The target is a 4'-phosphopantetheinyl transferase superfamily protein from Mycobacterium, possibly a single domain of it: MVGRSGAVRSVGIDAEPHDVLPNGVLDAISLPAERAELSRSMPAGLHWDRILFCAKEATYKAWFPLTERWLGFEDAHITFDADASGMTGRFRSRILIDPSALSGPPLTTLSGRWSVERGLVLTAIVL

The starting design is a 78-residue minibinder: MANQSPAYFDALTRVAFALARKEEESGKPITALIEEVDEDTDRLIFSFIDGDTIKTRSYDVTDEDEVYEAGDEFLEEV

Here is the predicted structure of the unmutated complex.
């Protein structure tokens, strides 16, 4: 967890090889709207299927300590923005199920950063 | 809540990315709790949790190599 005591509520991080997902995995971990958005709107030359998976992993890792409840792949809708470099950017995870936490505000949307560098996809949520 | 600058969030994100990279390269899980970034000195104080063990380190957040190397110390005990 990153930040001062009481200043950071949760942290979710993930790192993945920057390479395509195995056949069938994208369909298992994504929503139809996410697939459509990735195919239309994102910088070329990146493996967006892997980046999405990495972001879903970071989302769950930030979510679980605050809720102690399962969050399936279908329970979050993730959208991405890219910075000018096209190799880094932000993402938002919109929670599609009851966003209540054990304490504190509900987790309606989680915000994170992504990066592709030196052969890895990296995602992080700090909340 | 405390007001946090974009530079502060950038530093926290760099720490998170360094730890995620270490987790992937080592194949071992890393859980980190970070207590404080002192904006006047740019020192990050963070703890690693590995099972029942808590380790606390303090690092210069502007030095990505230093934060990356902190992950190595933790992973050597797993």
């Amino acid at each position: 967890m990153v930040g001062r005591s009481g200043a950071v509520r949760s942290v979710g991080i993930d790192a993945e090889p920057h390479d395509v997902l195995p056949n069938g995995v994208l369909d298992a971990i994504s929503l139809p709207a996410e697939r459509a958005e990735l195919s239309r709107s994102m910088p070329a030359g990146l493996h967006w299927d892997r980046i999405l998976f990495c972001a879903k992993e970071a989302t769950y890792k930030a979510w679980f300590p605050l809720t102690e409840r399962w969050l399936g792949f279908e329970d979050a809708h993730i959208t991405f923005d890219a910075d000018a470099s096209g190799m880094t950017g932000r993402f938002r995870s919109r929670i599609l199920i009851d966003p209540s936490a054990l304490s504190g505000p509900p987790l309606t949307t989680l915000s994170g950063r992504w990066s592709v560098e030196r052969g890895l996809v990296l995602t992080a949520i700090v909340l | 809540m405390a007001n946090q600058s974009p530079a502060y969030f950038d530093a926290l994100t760099r720490v998170a990315f360094a730890l995620a990279r270490k987790e992937e390269e080592s194949g071992k899980p890393i859980t980190a709790l970070i207590e404080e970034v002192d904006e006047d000195t740019d020192r990050l104080i963070f703890s690693f949790i590995d099972g029942d063990t808590i380790k606390t380190r303090s690092y210069d957040v502007t030095d990505e190599d230093e934060v990356y190397e902190a992950g190595d110390e933790f992973l050597e005990e797993v």

The site lies mainly on the target's strands, across R9 to P17 and R113 to V126, with the loop residues G6 to V8 and the helix residues K61 and P65 alongside. It mixes nonpolar and charged side chains. The starting design has no reliable predicted position on it. All structures and effects on binding here are computational judgments drawn from a model of the interface, and none is measured.

## Variant 1: F9H

Problem: What does F9H, in the binder's first helix, do to binding?

Solution: It has no clear predicted effect. The binder lacks a settled pose with either phenylalanine or the more polar histidine, so there are no contacts to compare. The starting design remains the running best.

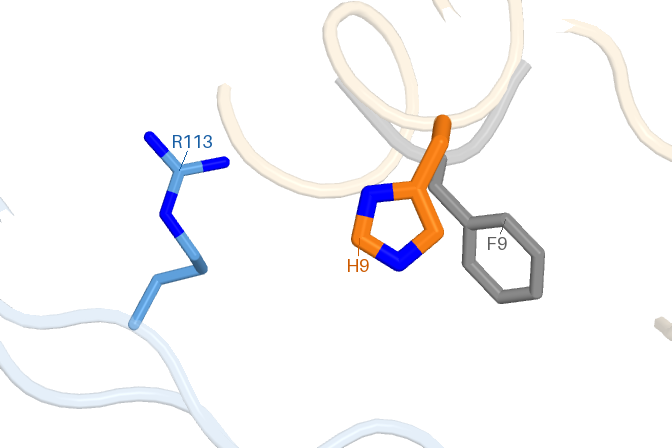
F9H is shown near target R113, with the old side chain in gray, the new one in orange and the target's residues in blue. Here and below, any dashes link polar atoms that lie close in one sampled model; the description keeps to bonds found in a majority of the models.

## Variant 2: E24K

Problem: Does E24K, in the first helix, leave the binder binding better or worse than the running best?

Solution: Better, by prediction. The binder now takes a defined position, with K24 resting against target A15, P17 and L120. Lysine's long hydrocarbon stem plausibly suits this nonpolar patch better than the shorter, acidic glutamate, though the charge reversal may also matter. E24K is carried forward.

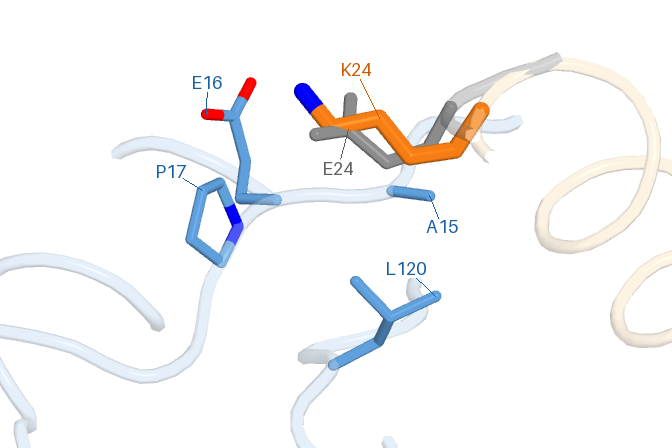
E24K is shown with target A15, E16, P17 and L120.

## Variant 3: R21V and E25V

Problem: How should a variant with the helix replacements R21V and E25V rank against the running best?

Solution: Far below it in predicted binding. Binder R21 hydrogen-bonds to the backbone of target E117 and lies against target R118 and L120, while binder E25 only grazes that leucine. With two valines, the pose becomes uncertain. Losing arginine's reach is a likely cause, but the replacements are not tested apart.

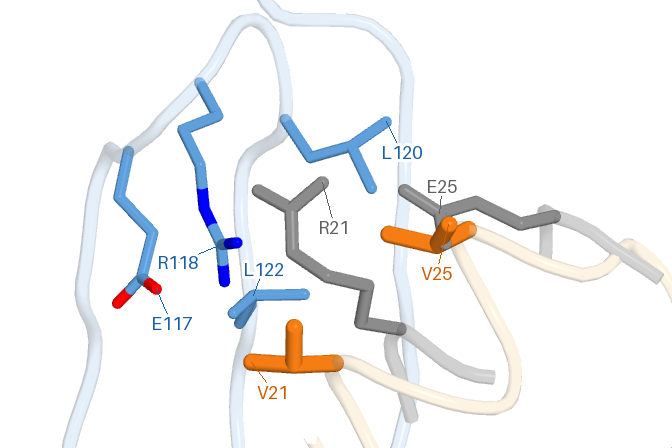
R21V and E25V are laid onto the earlier pose, beside target E117, R118, L120 and L122.

## Variant 4: F17Y

Problem: Were the binder to carry F17Y in its first helix, how would it fare?

Solution: Likely far worse than the running best. Binder F17 nestles among target R113, W114, S115, L122, T123 and A124. Tyrosine adds only a hydroxyl, yet the binder can no longer be placed reliably. This suggests a snug pocket with no room or hydrogen-bond partner for a polar tip.

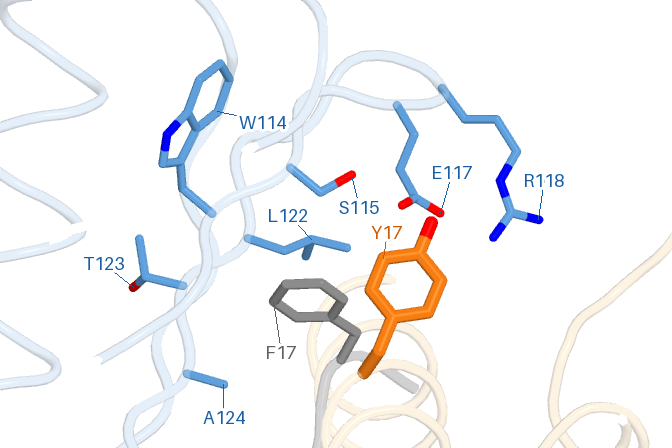
F17Y is laid onto the earlier pose, among target residues including W114, S115, L122 and A124.

## Variant 5: A16E and L19I

Problem: What do the helix replacements A16E and L19I do to binding?

Solution: They are predicted to impair it severely. Binder A16 lightly touches target I13 and A124, and binder L19 makes no consistent contact. The variant has no dependable pose. A carboxylate facing nonpolar residues could be costly, and isoleucine suits a helix less than leucine does, so either may contribute.

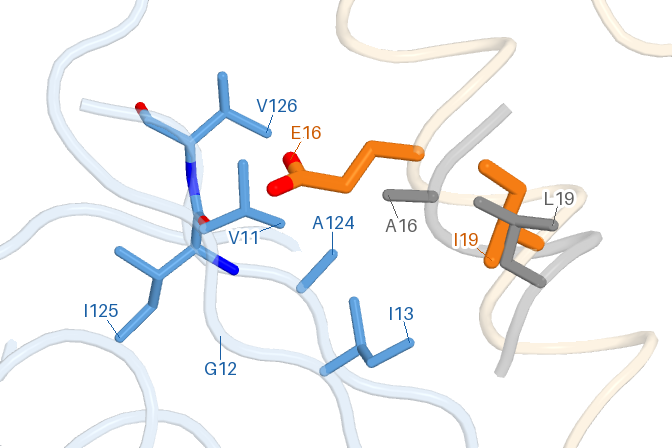
A16E and L19I are laid onto the earlier pose, near target residues including V11, I13, A124 and V126.

## Variant 6: R21Y

Problem: Does R21Y leave binding better or worse than in the running best?

Solution: Worse, as modelled. Arginine reaches from the helix to the backbone of target E117, despite the like charge of target R118 nearby. With tyrosine, no clear pose emerges. An aromatic ring offers bulk but probably cannot reproduce arginine's flexible reach and hydrogen bonding, so R21 stays.

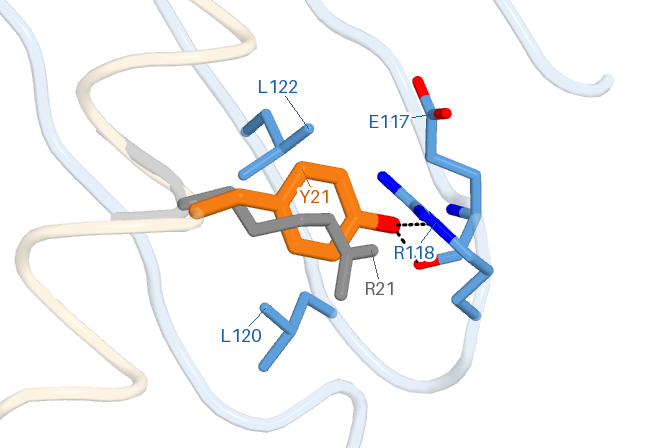
R21Y is shown with target E117, R118, L120 and L122.

## Variant 7: F9H and T13V

Problem: Where should the helix pair F9H and T13V rank against the running best?

Solution: Above it in predicted binding. Binder F9 has no lasting contact, whereas H9 hydrogen-bonds to the backbone of target V126. Binder V13 lies against target R113 as threonine does, with a methyl in place of the hydroxyl. Either change could help: F9H alone makes no clear difference in the starting design, but that design lacks a settled pose. Both are carried forward.

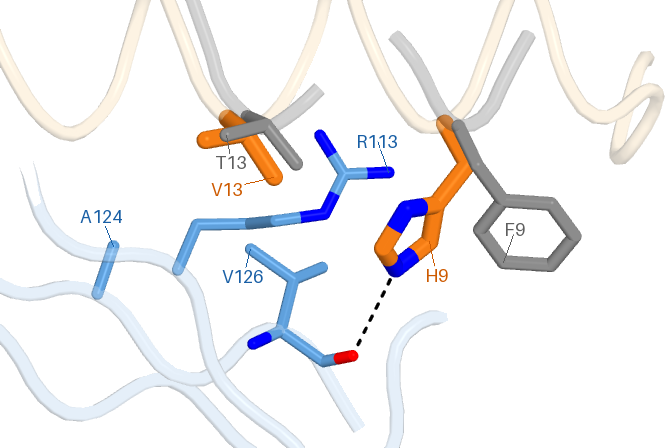
F9H and T13V are shown with target R113, A124 and V126.

## Variant 8: A20N

Problem: Were the binder to carry A20N in its first helix, how would it fare?

Solution: Likely far worse than the running best. The methyl of binder A20 sits against target I13, and with asparagine the model finds no convincing placement. The helix probably passes too close to the target strand here to admit a larger, polar side chain.

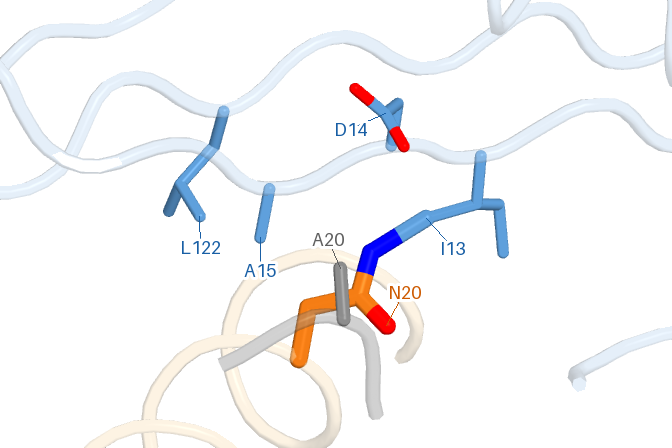
A20N is shown with target I13, D14, A15 and L122.

## Variant 9: E36P

Problem: What does E36P, in the binder's first strand, do to binding?

Solution: It greatly improves predicted binding. Glutamate only brushes target S5 and A7, while proline settles against target G6 and A7. The pose shifts, bringing binder H9 against target V126, binder A20 against target D14, and binder E23 near that same acidic residue. Proline's compact ring may both fit the target loop and restrain the binder's backbone. E36P is carried forward.

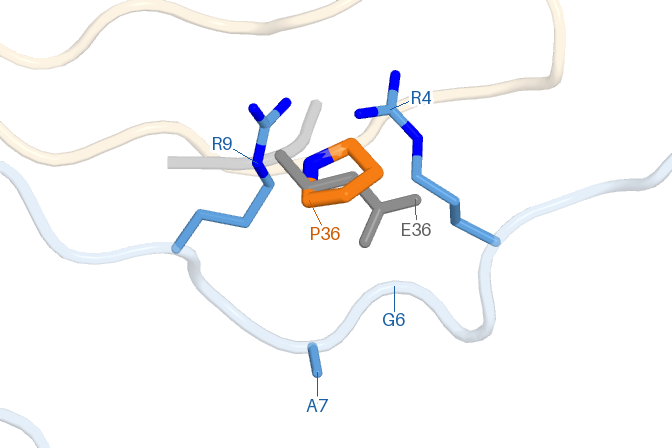
E36P is shown with the old binder laid onto the new pose, beside target R4, G6, A7 and R9.

## Variant 10: D10E

Problem: Does the helix replacement D10E leave binding better or worse than in the running best?

Solution: Neither; predicted binding looks about equal. Both acids form a salt bridge with target R113, whose flexible side chain presumably accommodates either length. Binder P36 loses its contact with target G6 at no evident cost. D10 stays.

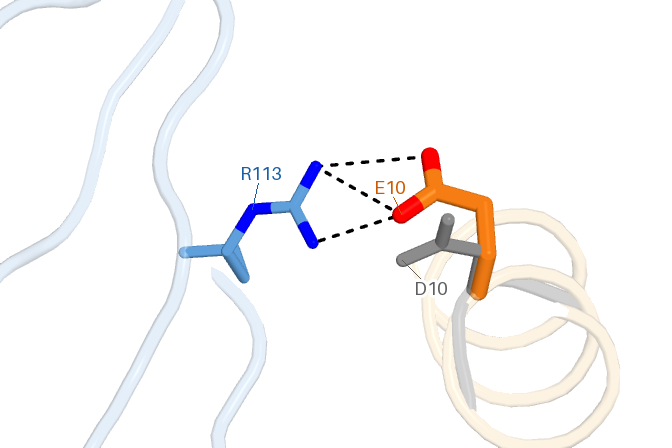
D10E is shown with target R113.

## Variant 11: L19M

Problem: How should the helix variant L19M rank against the running best?

Solution: Level with it in predicted binding. Leucine and methionine each just skim target I13. The position appears to lie at the rim of the interface, where exchanging similar nonpolar side chains changes little. L19 stays.

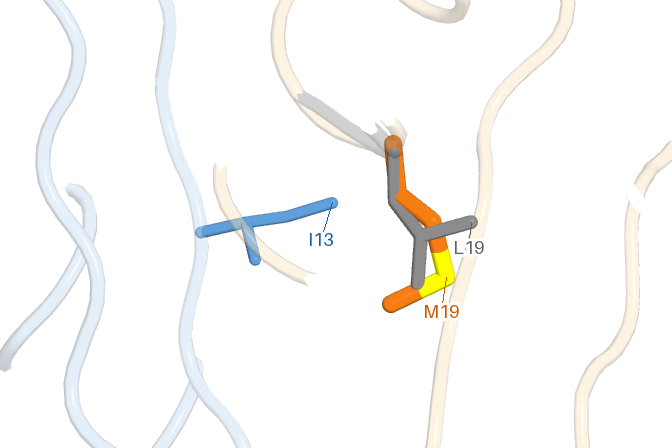
L19M is shown with target I13.

## Variant 12: E39Q

Problem: Were the binder to carry the loop replacement E39Q, how would it fare?

Solution: Likely on par with the running best. Neither glutamate nor its neutral amide counterpart keeps up a contact with the target, so this charge seems unimportant to the interface. E39 stays.

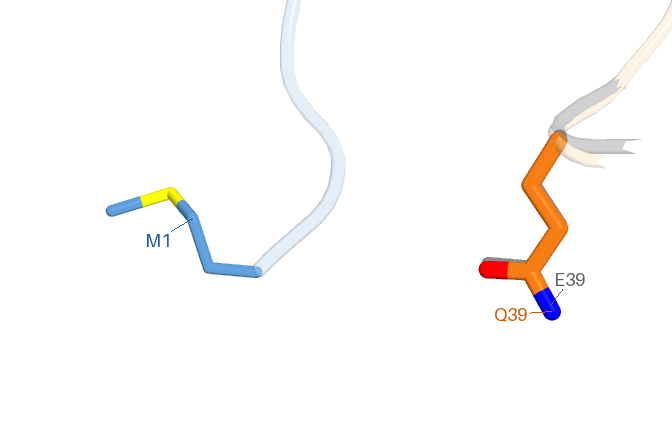
E39Q is shown with target M1.

## Variant 13: P36G

Problem: What does P36G, in the first strand, do to binding?

Solution: It sharply impairs predicted binding. Proline's packing against target G6 and A7 gives way to glancing contacts with target V2, G6, A7 and V8. The pose shifts, parting binder A20 from target D14 and binder E23 from target D14 and K61.

New contacts do not compensate: binder M1 meets target L127, and target V8 gains packing from binder L12 and a backbone hydrogen bond with binder E35. Since both glycine and glutamate fall well short of proline, its ring and rigidity probably matter.

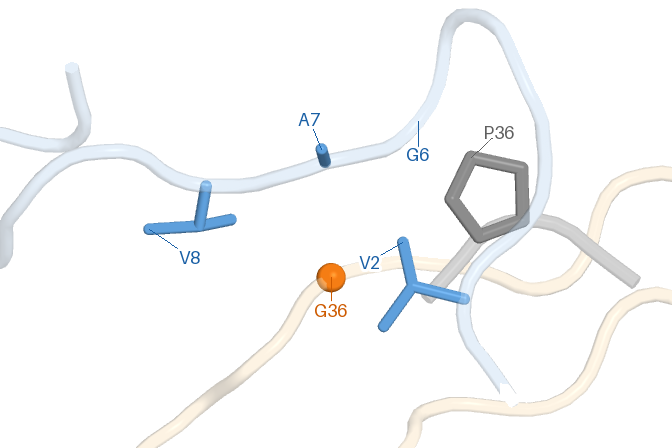
P36G is shown with the old binder laid onto the new pose, beside target V2, G6, A7 and V8.

## Variant 14: A32L

Problem: Does A32L, in the first strand, leave binding better or worse than in the running best?

Solution: Neither; the two are predicted to bind about equally. Leucine keeps alanine's packing against target V11 and adds a backbone-to-backbone hydrogen bond with it, while binder P36 loses touch with target G6. Extra nonpolar bulk seems tolerated without net gain, and A32 stays.

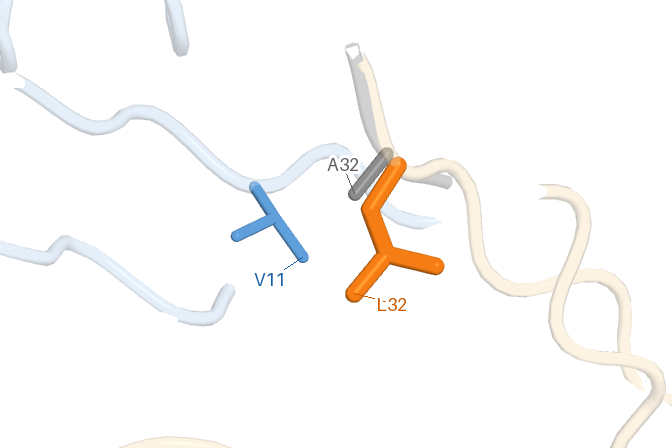
A32L is shown with target V11.

## Variant 15: E23S

Problem: Where should the helix variant E23S rank against the running best?

Solution: Level with it, by prediction. Binder E23 forms a salt bridge with target K61 but also sits near the like charge of target D14. Serine gives up both, and binder I30 loses its packing against target I13. The lost attraction and relieved repulsion may roughly cancel. E23 stays.

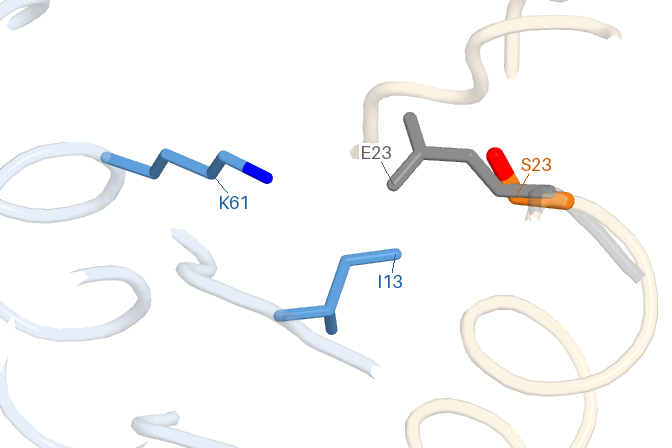
E23S is shown with target I13 and K61.

## Variant 16: A20Y and R21E

Problem: Were the first helix to carry A20Y and R21E, how would the binder fare?

Solution: Likely far worse than the running best. Binder A20 fits against target I13 and D14, and binder R21 engages target E117, R118 and L120. The variant has no trustworthy pose. Tyrosine may crowd the target strand, and glutamate cannot donate arginine's hydrogen bond. Both positions are sensitive to other single replacements, so neither can be blamed alone.

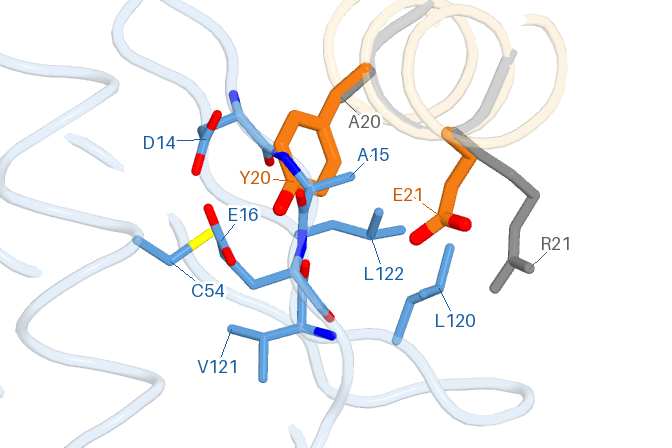
A20Y and R21E are laid onto the earlier pose, near target residues including D14, A15, L120 and L122.

## Variant 17: A32K

Problem: What does A32K, in the first strand, do to binding?

Solution: It is predicted to impair it greatly. Lysine retains alanine's contact with target V11 and also reaches target I13, but binder A20 separates from target D14, and binder E23 from target D14 and K61. Because leucine is tolerated here, a charge on this nonpolar patch is a likelier cause than size alone.

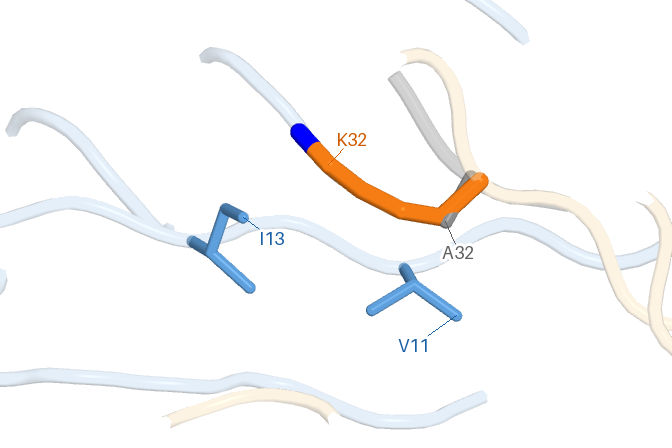
A32K is shown with target V11 and I13.

## Variant 18: A16V

Problem: Does the helix replacement A16V leave binding better or worse than in the running best?

Solution: Worse, as computed. Alanine lightly touches target V11, I13 and A124. Valine presses more fully on the first two, but binder I30 loses its packing against target I13, and binder E23 moves away from target D14. The branched side chain may wedge the surfaces apart or sit less comfortably in the helix.

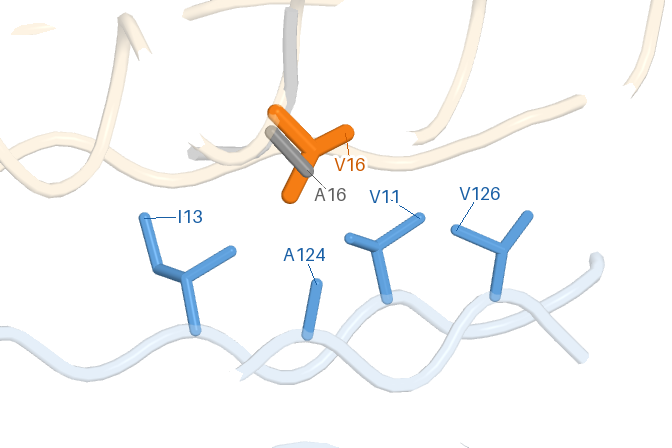
A16V is shown with target V11, I13, A124 and V126.

## Variant 19: I30L

Problem: How should I30L, in the first strand, rank against the running best?

Solution: Level with it in predicted binding. Isoleucine rests against target I13, whereas its isomer leucine only grazes it. Close packing at this spot appears dispensable, and I30 stays.

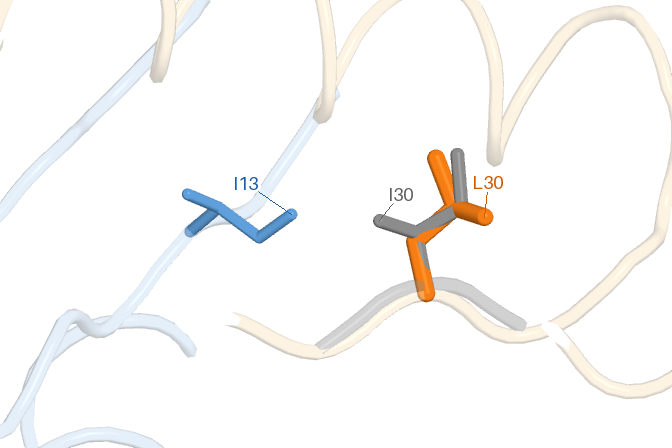
I30L is shown with target I13.

## The overall best design

Variant 9 is the overall best. It carries F9H, T13V, E24K and E36P and is predicted to bind far better than the starting design, with a confidently modelled interface.

Its sequence is: MANQSPAYHDALVRVAFALARKEKESGKPITALIEPVDEDTDRLIFSFIDGDTIKTRSYDVTDEDEVYEAGDEFLEEV

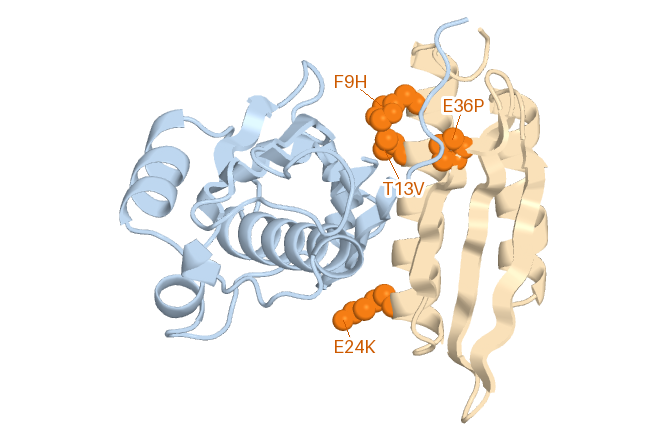
The final complex is shown with the target in pale blue, the binder in pale orange and the side chains that differ from the start as orange spheres.

## What this target wants from a binder

The predictions favor a helix and a strand working together. On the binder's helix, they favor phenylalanine at 17 for the pocket around target W114 and L122, arginine at 21 for the backbone of target E117, and lysine at 24 across target A15, P17 and L120. Binder positions 16 and 20, near target I13, do best as alanine. Binder H9 and V13 are favored as a pair, meeting target V126 and R113. Either acid at binder position 10 pairs with target R113.

On the binder's strand, the predictions favor proline at 36 against target G6 and A7, and a nonpolar residue at 32 against target V11. Other modelled contacts are untested by replacement: binder I34 makes a backbone hydrogen bond with target R9, binder L12 and L33 touch target V126 and V8, and binder R14 and D42 form salt bridges with target E117 and R9, respectively.

Binder positions 19, 23, 30 and 39 tolerate the single replacements tried. The predictions weigh against a hydroxyl on the ring at 17, larger side chains at 16 or 20, giving up arginine at 21, lysine at 32, and glycine or glutamate at 36.